Designing a minibinder for a Planosporangium anti-sigma factor antagonist

The binder covers a surface of helices and neighbouring loops on the anti-sigma factor antagonist from Planosporangium, where hydrophobic side chains lie among polar and charged ones.

Target sequence: MGDALVTSQRLDDGTAIIDVRGELDVTTVNGFRALLIDTITRQQPARVVVDMGRVTFMDSTGIGALVVGYNTARDIGAEFVVRNPSPFVLRQLHITGLSDVFGLPVPANGVGGQLTAPTGRPSTSPAGNPRAAG

Starting binder, 64 residues in three helices: PKEFFKKLAKREAKNLSDEEAEIAADEFYPIYDFLQKNLGISEKQFEKIFDELIELFIEYKKRQ

Backbone model:
Amino acid sequence: MGDALVTSQRLDDGTAIIDVRGELDVTTVNGFRALLIDTITRQQPARVVVDMGRVTFMDSTGIGALVVGYNTARDIGAEFVVRNPSPFVLRQLHITGLSDVFGLPVPANGVGGQLTAPTGRPSTSPAGNPRAAG
Amino acid sequence: PKEFFKKLAKREAKNLSDEEAEIAADEFYPIYDFLQKNLGISEKQFEKIFDELIELFIEYKKRQ
Repeated sequence: MGDALVTSQRLDDGTAIIDVRGELDVTTVNGFRALLIDTITRQQPARVVVDMGRVTFMDSTGIGALVVGYNTARDIGAEFVVRNPSPFVLRQLHITGLSDVFGLPVPANGVGGQLTAPTGRPSTSPAGNPRAAG
Repeated sequence: PKEFFKKLAKREAKNLSDEEAEIAADEFYPIYDFLQKNLGISEKQFEKIFDELIELFIEYKKRQ
């Protein structure tokens, strides 16, 4: 039912950017996982960045593909991070406990509302005043 | 373990074909394996994590 486009781009510093857009679900996830693995194994990057800024929907199969990408990158000593997840995608990563693994903010949703109301200040958000919104 | 993950997939999307459930199960195993090895998560705890994901999906569809 979903539709997704996945492309890759290599930067001069050894970073591979994976640009995912559309819906990640059971009907699209095989293509995403295949591109992830192919990019990592063929290009041997120092760092993989999965840019999810154009992902409109993701289910648990997308989480599984990200984990496979992480493990594949780790096997070659590369960093693996996710950038620009929507609140919906980020919440899924919070629930599974994978936010920190992918280089994303750790949620305080069970204790505070970090996901719901980040201040957006350039200095570190928890500096001097913990945000507890729960 | 494949049957456990196929059951979880069908809870997430009830109208999956058997082939679609197989694809989903193949994606769930890496999540479980990772969480078990790094966080010590049991199958029971993993099922609870997926319960929360299902509730999130239901809430999401109500907003859209």

All structures and shifts in binding described here are computed, and none has been checked by experiment. Each round changes residues of the binder and compares the variant with its parent, the best design so far.

Round 1. Binder E12 in helix 1 hydrogen-bonds to target S60 and lies against the like-charged D59, while binder E52 in helix 3 touches target I95. Is E12H/E52M a good or bad idea for binding?

Result: A bad idea; predicted binding drops sharply. The variant cannot be placed reliably on the target, so the contacts offer no explanation, and neither change can be singled out.

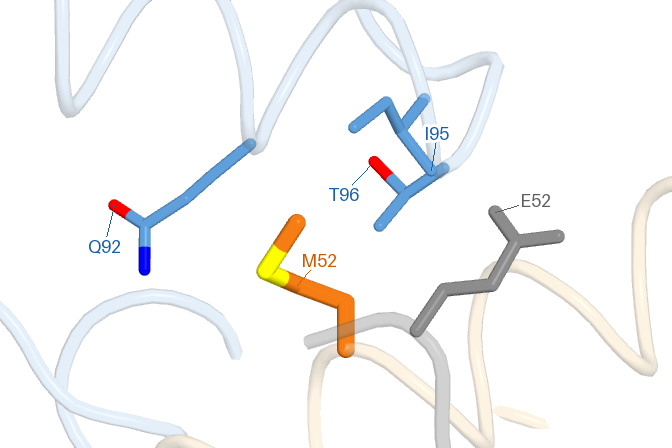
E52M beside target Q92, I95 and T96, with the old side chain gray, the new one orange and target residues blue. Throughout, dashed lines are the polar contacts of just the one model drawn; the description keeps to bonds found in a majority of the models.

Round 2. Binder E27 in helix 2 meets target V29 and T61, forms a salt bridge with R33 and hydrogen-bonds to the A65 backbone. Does E27T give the target a stronger partner?

Result: No, an equivalent one is predicted, and the parent stays. Threonine keeps only the contact with target T61, which suggests that the salt bridge contributes little overall.

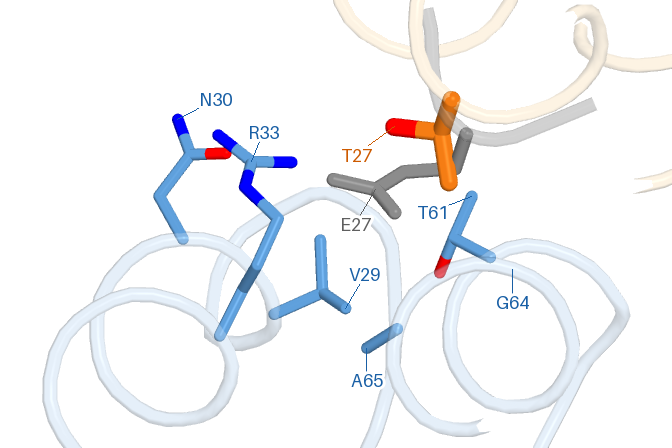
E27T with target V29, R33, T61 and A65.

Round 3. E12T shortens the binder side chain that meets target D59 and S60. Is binding tightened or loosened?

Result: Seemingly neither in the model, so the change is not kept. Threonine makes no lasting target contact. Losing the hydrogen bonds may be offset by relief from repulsion with target D59.

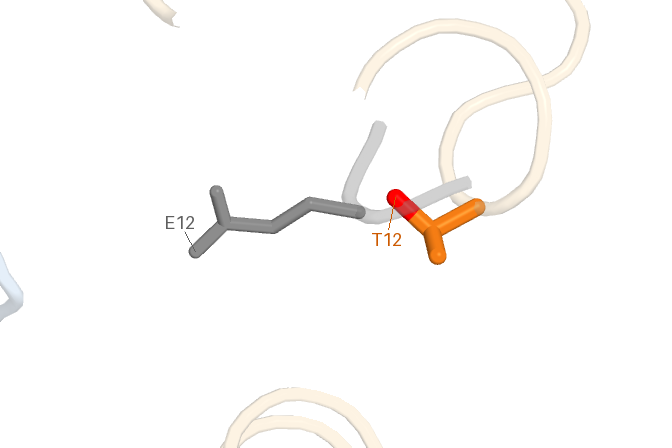
E12T, with the old binder overlaid on the new pose and no target residue near enough to draw.

Round 4. Binder I23 in helix 2 rests on target V26. Is I23V a gain-of-affinity change?

Result: No, predicted affinity is about the same, and isoleucine stays. Valine still reaches target V26, so the extra carbon appears dispensable.

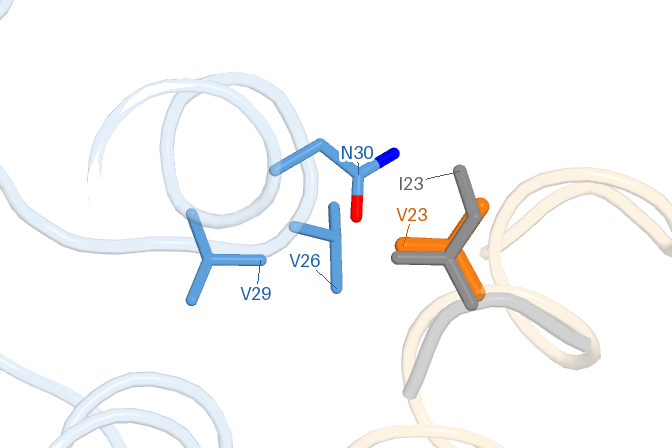
I23V with target V26, V29 and N30.

Round 5. Binder E20 in helix 2 touches target V26, and binder L53 in helix 3 nestles against target Q92, I95 and T96. Can E20I/L53H out-bind the parent?

Result: No, it is predicted to fall far short, and no dependable complex emerges. A polar histidine ring may suit leucine's largely hydrophobic seat poorly, although E20I could also contribute.

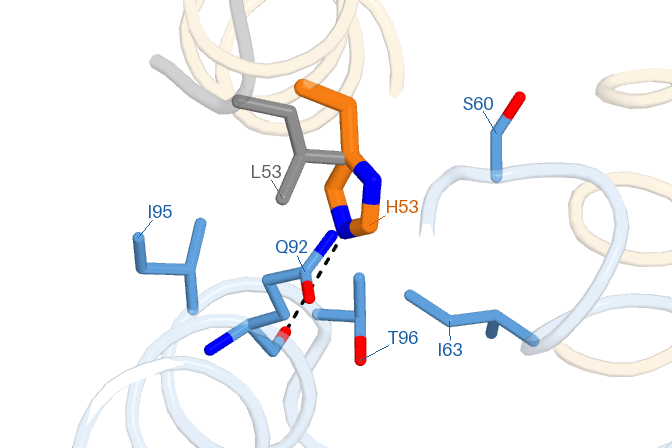
L53H with target I63, Q92, I95 and T96.

Round 6. In binder helix 2, E20 touches target V26, while binder L39 has no lasting target contact. Is E20Q/L39F a good or bad idea for binding?

Result: A good idea; predicted affinity rises, and both changes enter the parent. Glutamine keeps the contact with target V26, and phenylalanine only grazes target G97. Removing a charge beside valine or adding bulk at the rim might help, but these contacts do not clearly explain the gain.

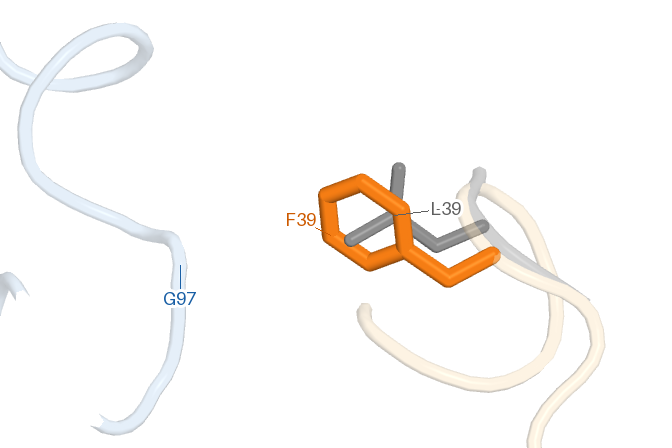
L39F with target G97.

Round 7. Binder F57 in helix 3 lies against target D59, F88 and Q92. Does F57I give the target a stronger partner?

Result: Yes, a far stronger one by prediction, and it becomes the parent. Isoleucine keeps those neighbours and adds the target's own F57, which binder K61 now touches too. Binder E12 stops pressing on target D59, though it remains close. The compact, branched side chain probably fits better, letting the end of helix 3 settle against the target loop.

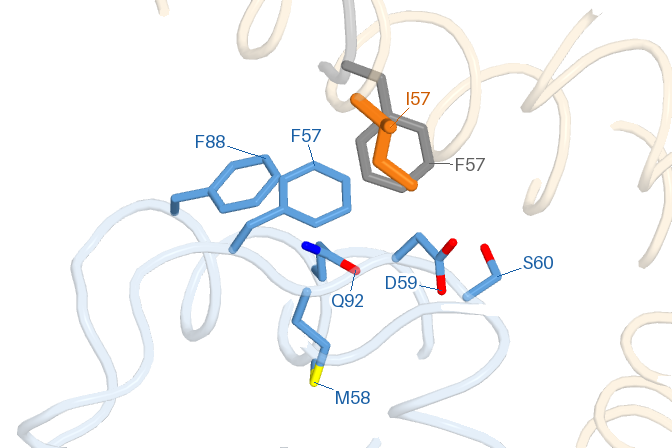
Binder F57I with target F57, D59, F88 and Q92.

Round 8. Binder E12 hydrogen-bonds to target S60, and binder I57 sits among target F57, D59, F88 and Q92. With E12Y/I57R, is binding tightened or loosened?

Result: Greatly loosened in the model, so the parent stands. Tyrosine finds no stable contact, and arginine merely brushes target D59, S60 and F88. Helix 2 also loses contacts with target V26 and V29. A long, charged side chain probably fits badly beside the two aromatic rings, though its effect is not isolated.

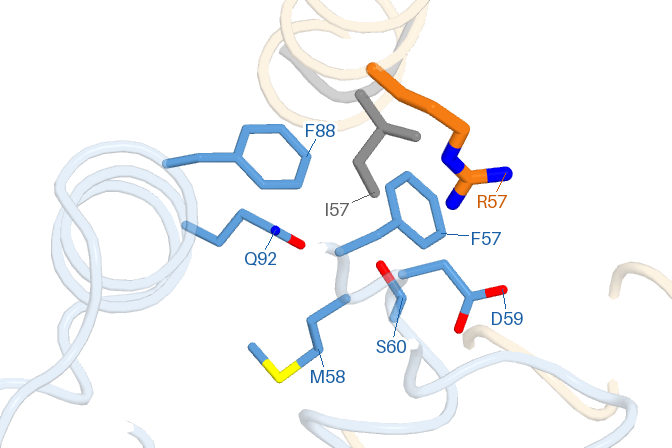
Binder I57R with target F57, D59, S60 and F88.

Round 9. Binder L56 in helix 3 contacts target F88, R91, Q92 and I95, while binder E12 bonds to target S60. Does E12D/L56D bring a gain in affinity?

Result: No, predicted affinity falls steeply, and the pair is dropped. With no trustworthy bound structure, the cause is uncertain. Burying aspartate against target F88 and I95 would plausibly be costly, even with R91 nearby.

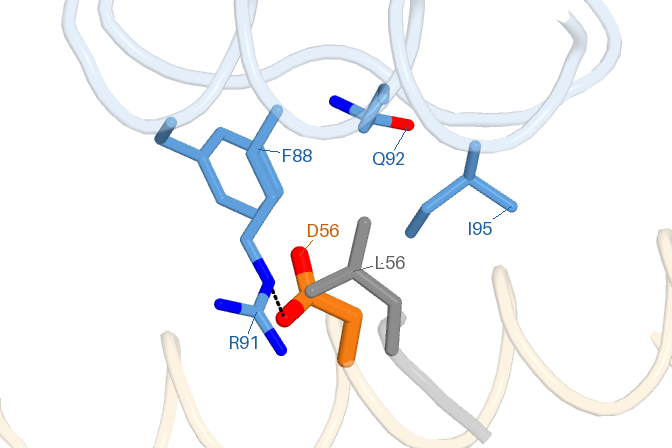
L56D with target F88, R91, Q92 and I95.

Round 10. Binder E22 in helix 2 makes no lasting target contact, while binder E27 meets target V29, R33, T61 and A65. Can E22D/E27H out-bind the parent?

Result: Yes, it is predicted to, and both changes carry forward. Histidine gives up the salt bridge and backbone hydrogen bond but lies against target V29, R33, T61, G64 and A65. Aspartate stays off the interface. The ring's broader packing is a plausible reason, although a contribution from E22D cannot be excluded.

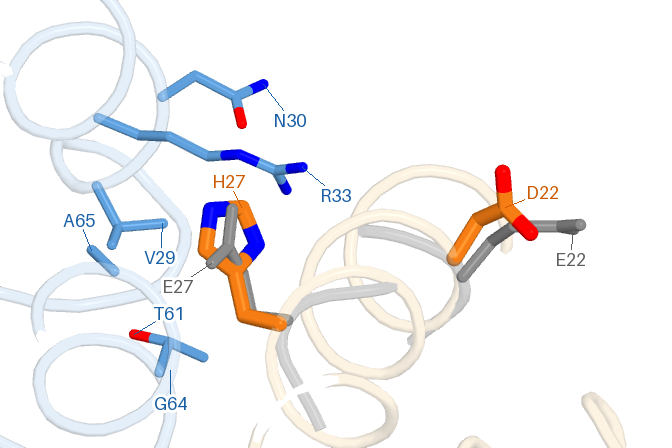
E22D/E27H with target V29, R33, T61, G64 and A65.

Round 11. Binder K2 in helix 1 and K44 in helix 3 have no regular contact with the target. Is K2R/K44E a good or bad idea?

Result: Neither, really; predicted binding holds steady, and the parent stays. The new residues are also off the interface, which may be why even a charge reversal matters little.

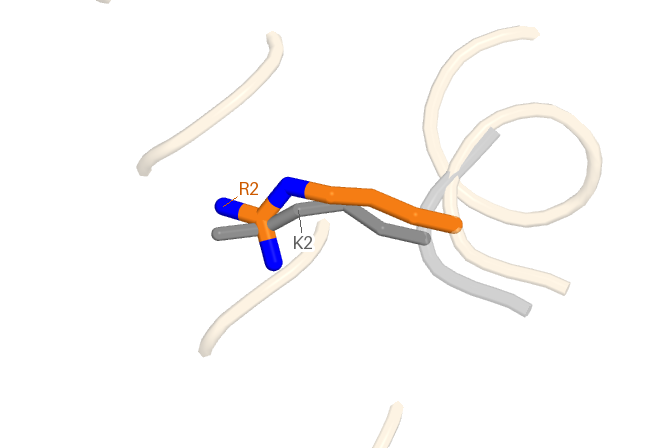
K2R, with no target residue near enough to draw.

Round 12. Binder F50 in helix 3 leans on target S60. Does F50M give the target a stronger partner?

Result: No, the computed binding is equivalent, and phenylalanine stays. Methionine only skims target S60, but binder L53 now reaches that serine, perhaps compensating.

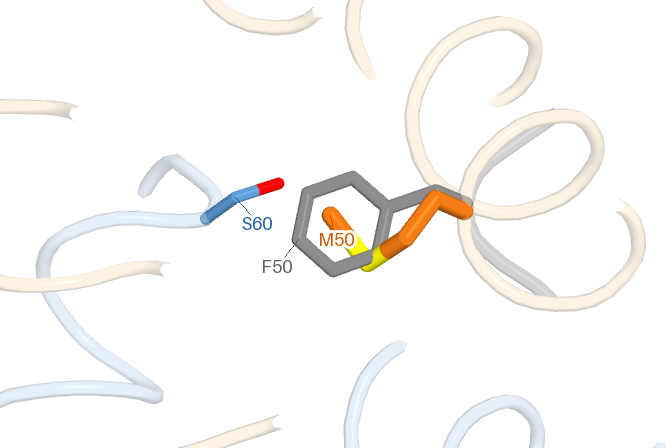
F50M with target S60.

Round 13. Binder A13 sits in a loop without lasting target contact, and binder F28 in helix 2 covers target S60 and T61. Does A13K/F28Y tighten or loosen binding?

Result: It loosens predicted binding and is not kept. Tyrosine retains both neighbours and lysine gains none, while binder E12 loses its packing against target S60. The added hydroxyl or an altered loop could be responsible; the contacts do not settle it.

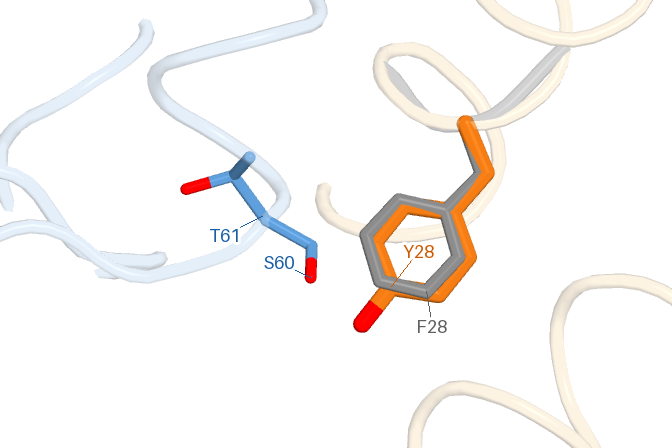
F28Y with target S60 and T61.

Round 14. Binder I31 in helix 2 fits against target I63 and G64, and binder E52 touches target I95. Is I31Y/E52D a gain-of-affinity pair?

Result: No, it reduces predicted affinity, and the parent stands. Tyrosine reaches target I63, V67, T96 and L98 and hydrogen-bonds to the T96 backbone, but leaves G64. Aspartate scarcely reaches target I95, and binder L53 loses target I63. The large ring may disturb neighbouring packing, or the shorter acid may cover too little.

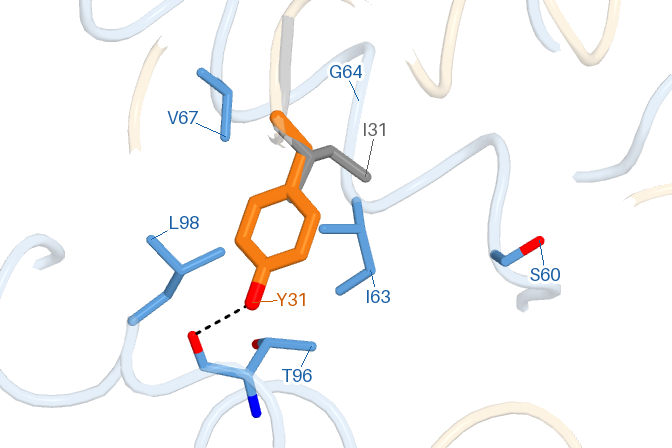
I31Y with target I63, G64, V67, T96 and L98.

Round 15. Neither binder R11 in helix 1 nor E43 in helix 3 holds a target contact. Can R11K/E43L out-bind the parent?

Result: No, it ties in the prediction and is set aside. Neither replacement engages the target, so leucine's hydrophobic surface presumably goes unused.

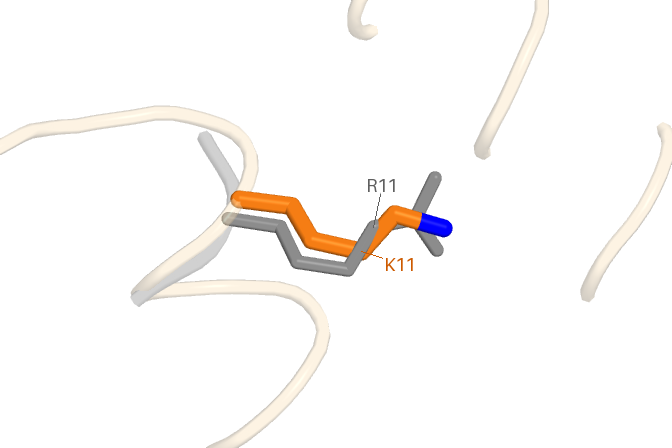
R11K, with no target residue within drawing range.

Round 16. Binder S42, in the loop before helix 3, lies off the interface like its neighbour E43. Is S42T/E43L a good or bad idea?

Result: Neither; modelled binding stays level, and the parent is retained. Both positions remain without stable target contacts, which probably explains the tolerance.

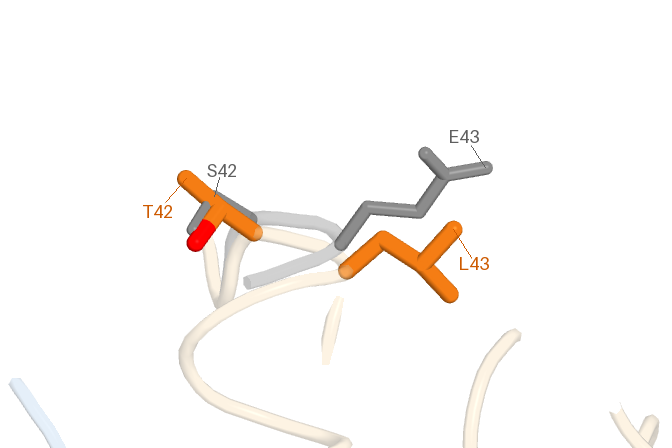
S42T/E43L, with no target residue close enough to show.

Round 17. Binder I23 now only brushes target V26, V29 and N30. Does I23T give the target a stronger partner?

Result: No, a comparable one is predicted, so isoleucine remains. Threonine brushes the same residues. Together with I23V, this suggests an undemanding position at the rim.

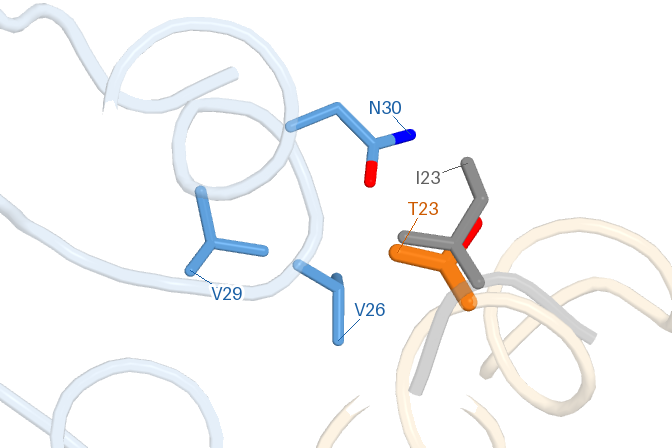
I23T with target V26, V29 and N30.

Round 18. Binder F34 in helix 2 sits against target V67, Y70, L98 and V101, and binder I57 against target F57, D59, F88 and Q92. With F34Y/I57N, is binding tightened or loosened?

Result: Loosened greatly, according to the prediction, and the pair is dropped. Tyrosine loses target V67, and asparagine keeps only target F57. Lost hydrophobic packing at binder position 57 is a likely cause, consistent with round 8, but the tyrosine hydroxyl may also carry a cost.

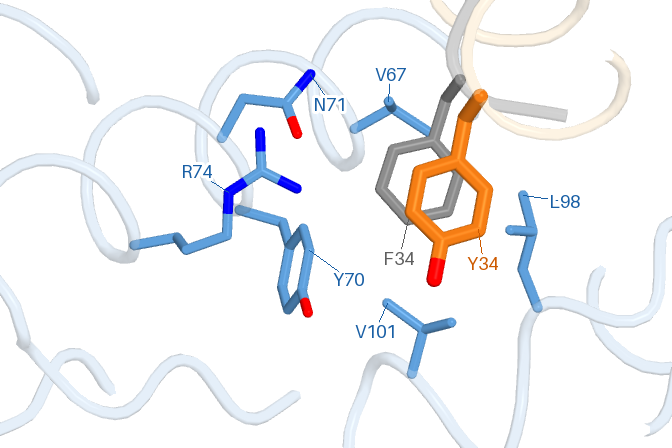
F34Y with target V67, Y70, L98 and V101.

The best design overall comes from round 10. It carries E20Q/E22D/E27H/L39F/F57I, has a confidently modelled interface and is predicted to bind far better than the start.

Final sequence: PKEFFKKLAKREAKNLSDEQADIAADHFYPIYDFLQKNFGISEKQFEKIFDELIELIIEYKKRQ

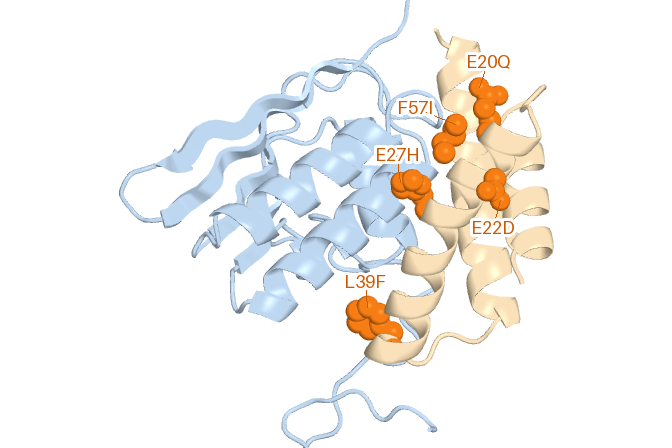
The whole final complex, with the target pale blue, the binder pale orange and side chains that differ from the start as orange spheres.

The predictions favor a largely hydrophobic face built from binder helices 2 and 3. On helix 3, binder I49, L53 and L56 cover the target surface around Q92, I95 and T96, while binder I57 and Y60 meet target F57 and F88. The clearest preference is for a compact, branched hydrophobic residue at binder position 57, the only gain traced to a single change.

On helix 2, the favored design has F28 over target S60 and T61, I31 against target I63 and G64, and F34 in the patch around target V67 and L98. Binder position 27 appears not to need a salt bridge: histidine there is favored together with binder D22, as Q20 is together with F39. Binder positions 12, 23 and 50 tolerate threonine, valine or threonine, and methionine respectively, without predicted gain.

The predictions disfavor variants with polar or charged residues at binder positions 53, 56 or 57, or tyrosine at 28, 31 or 34, as well as the E12H/E52M pair. Each of these warnings rests on paired changes, so the safest reading is to preserve the close-fitting nonpolar core and not to assume that extra contacts mean tighter predicted binding.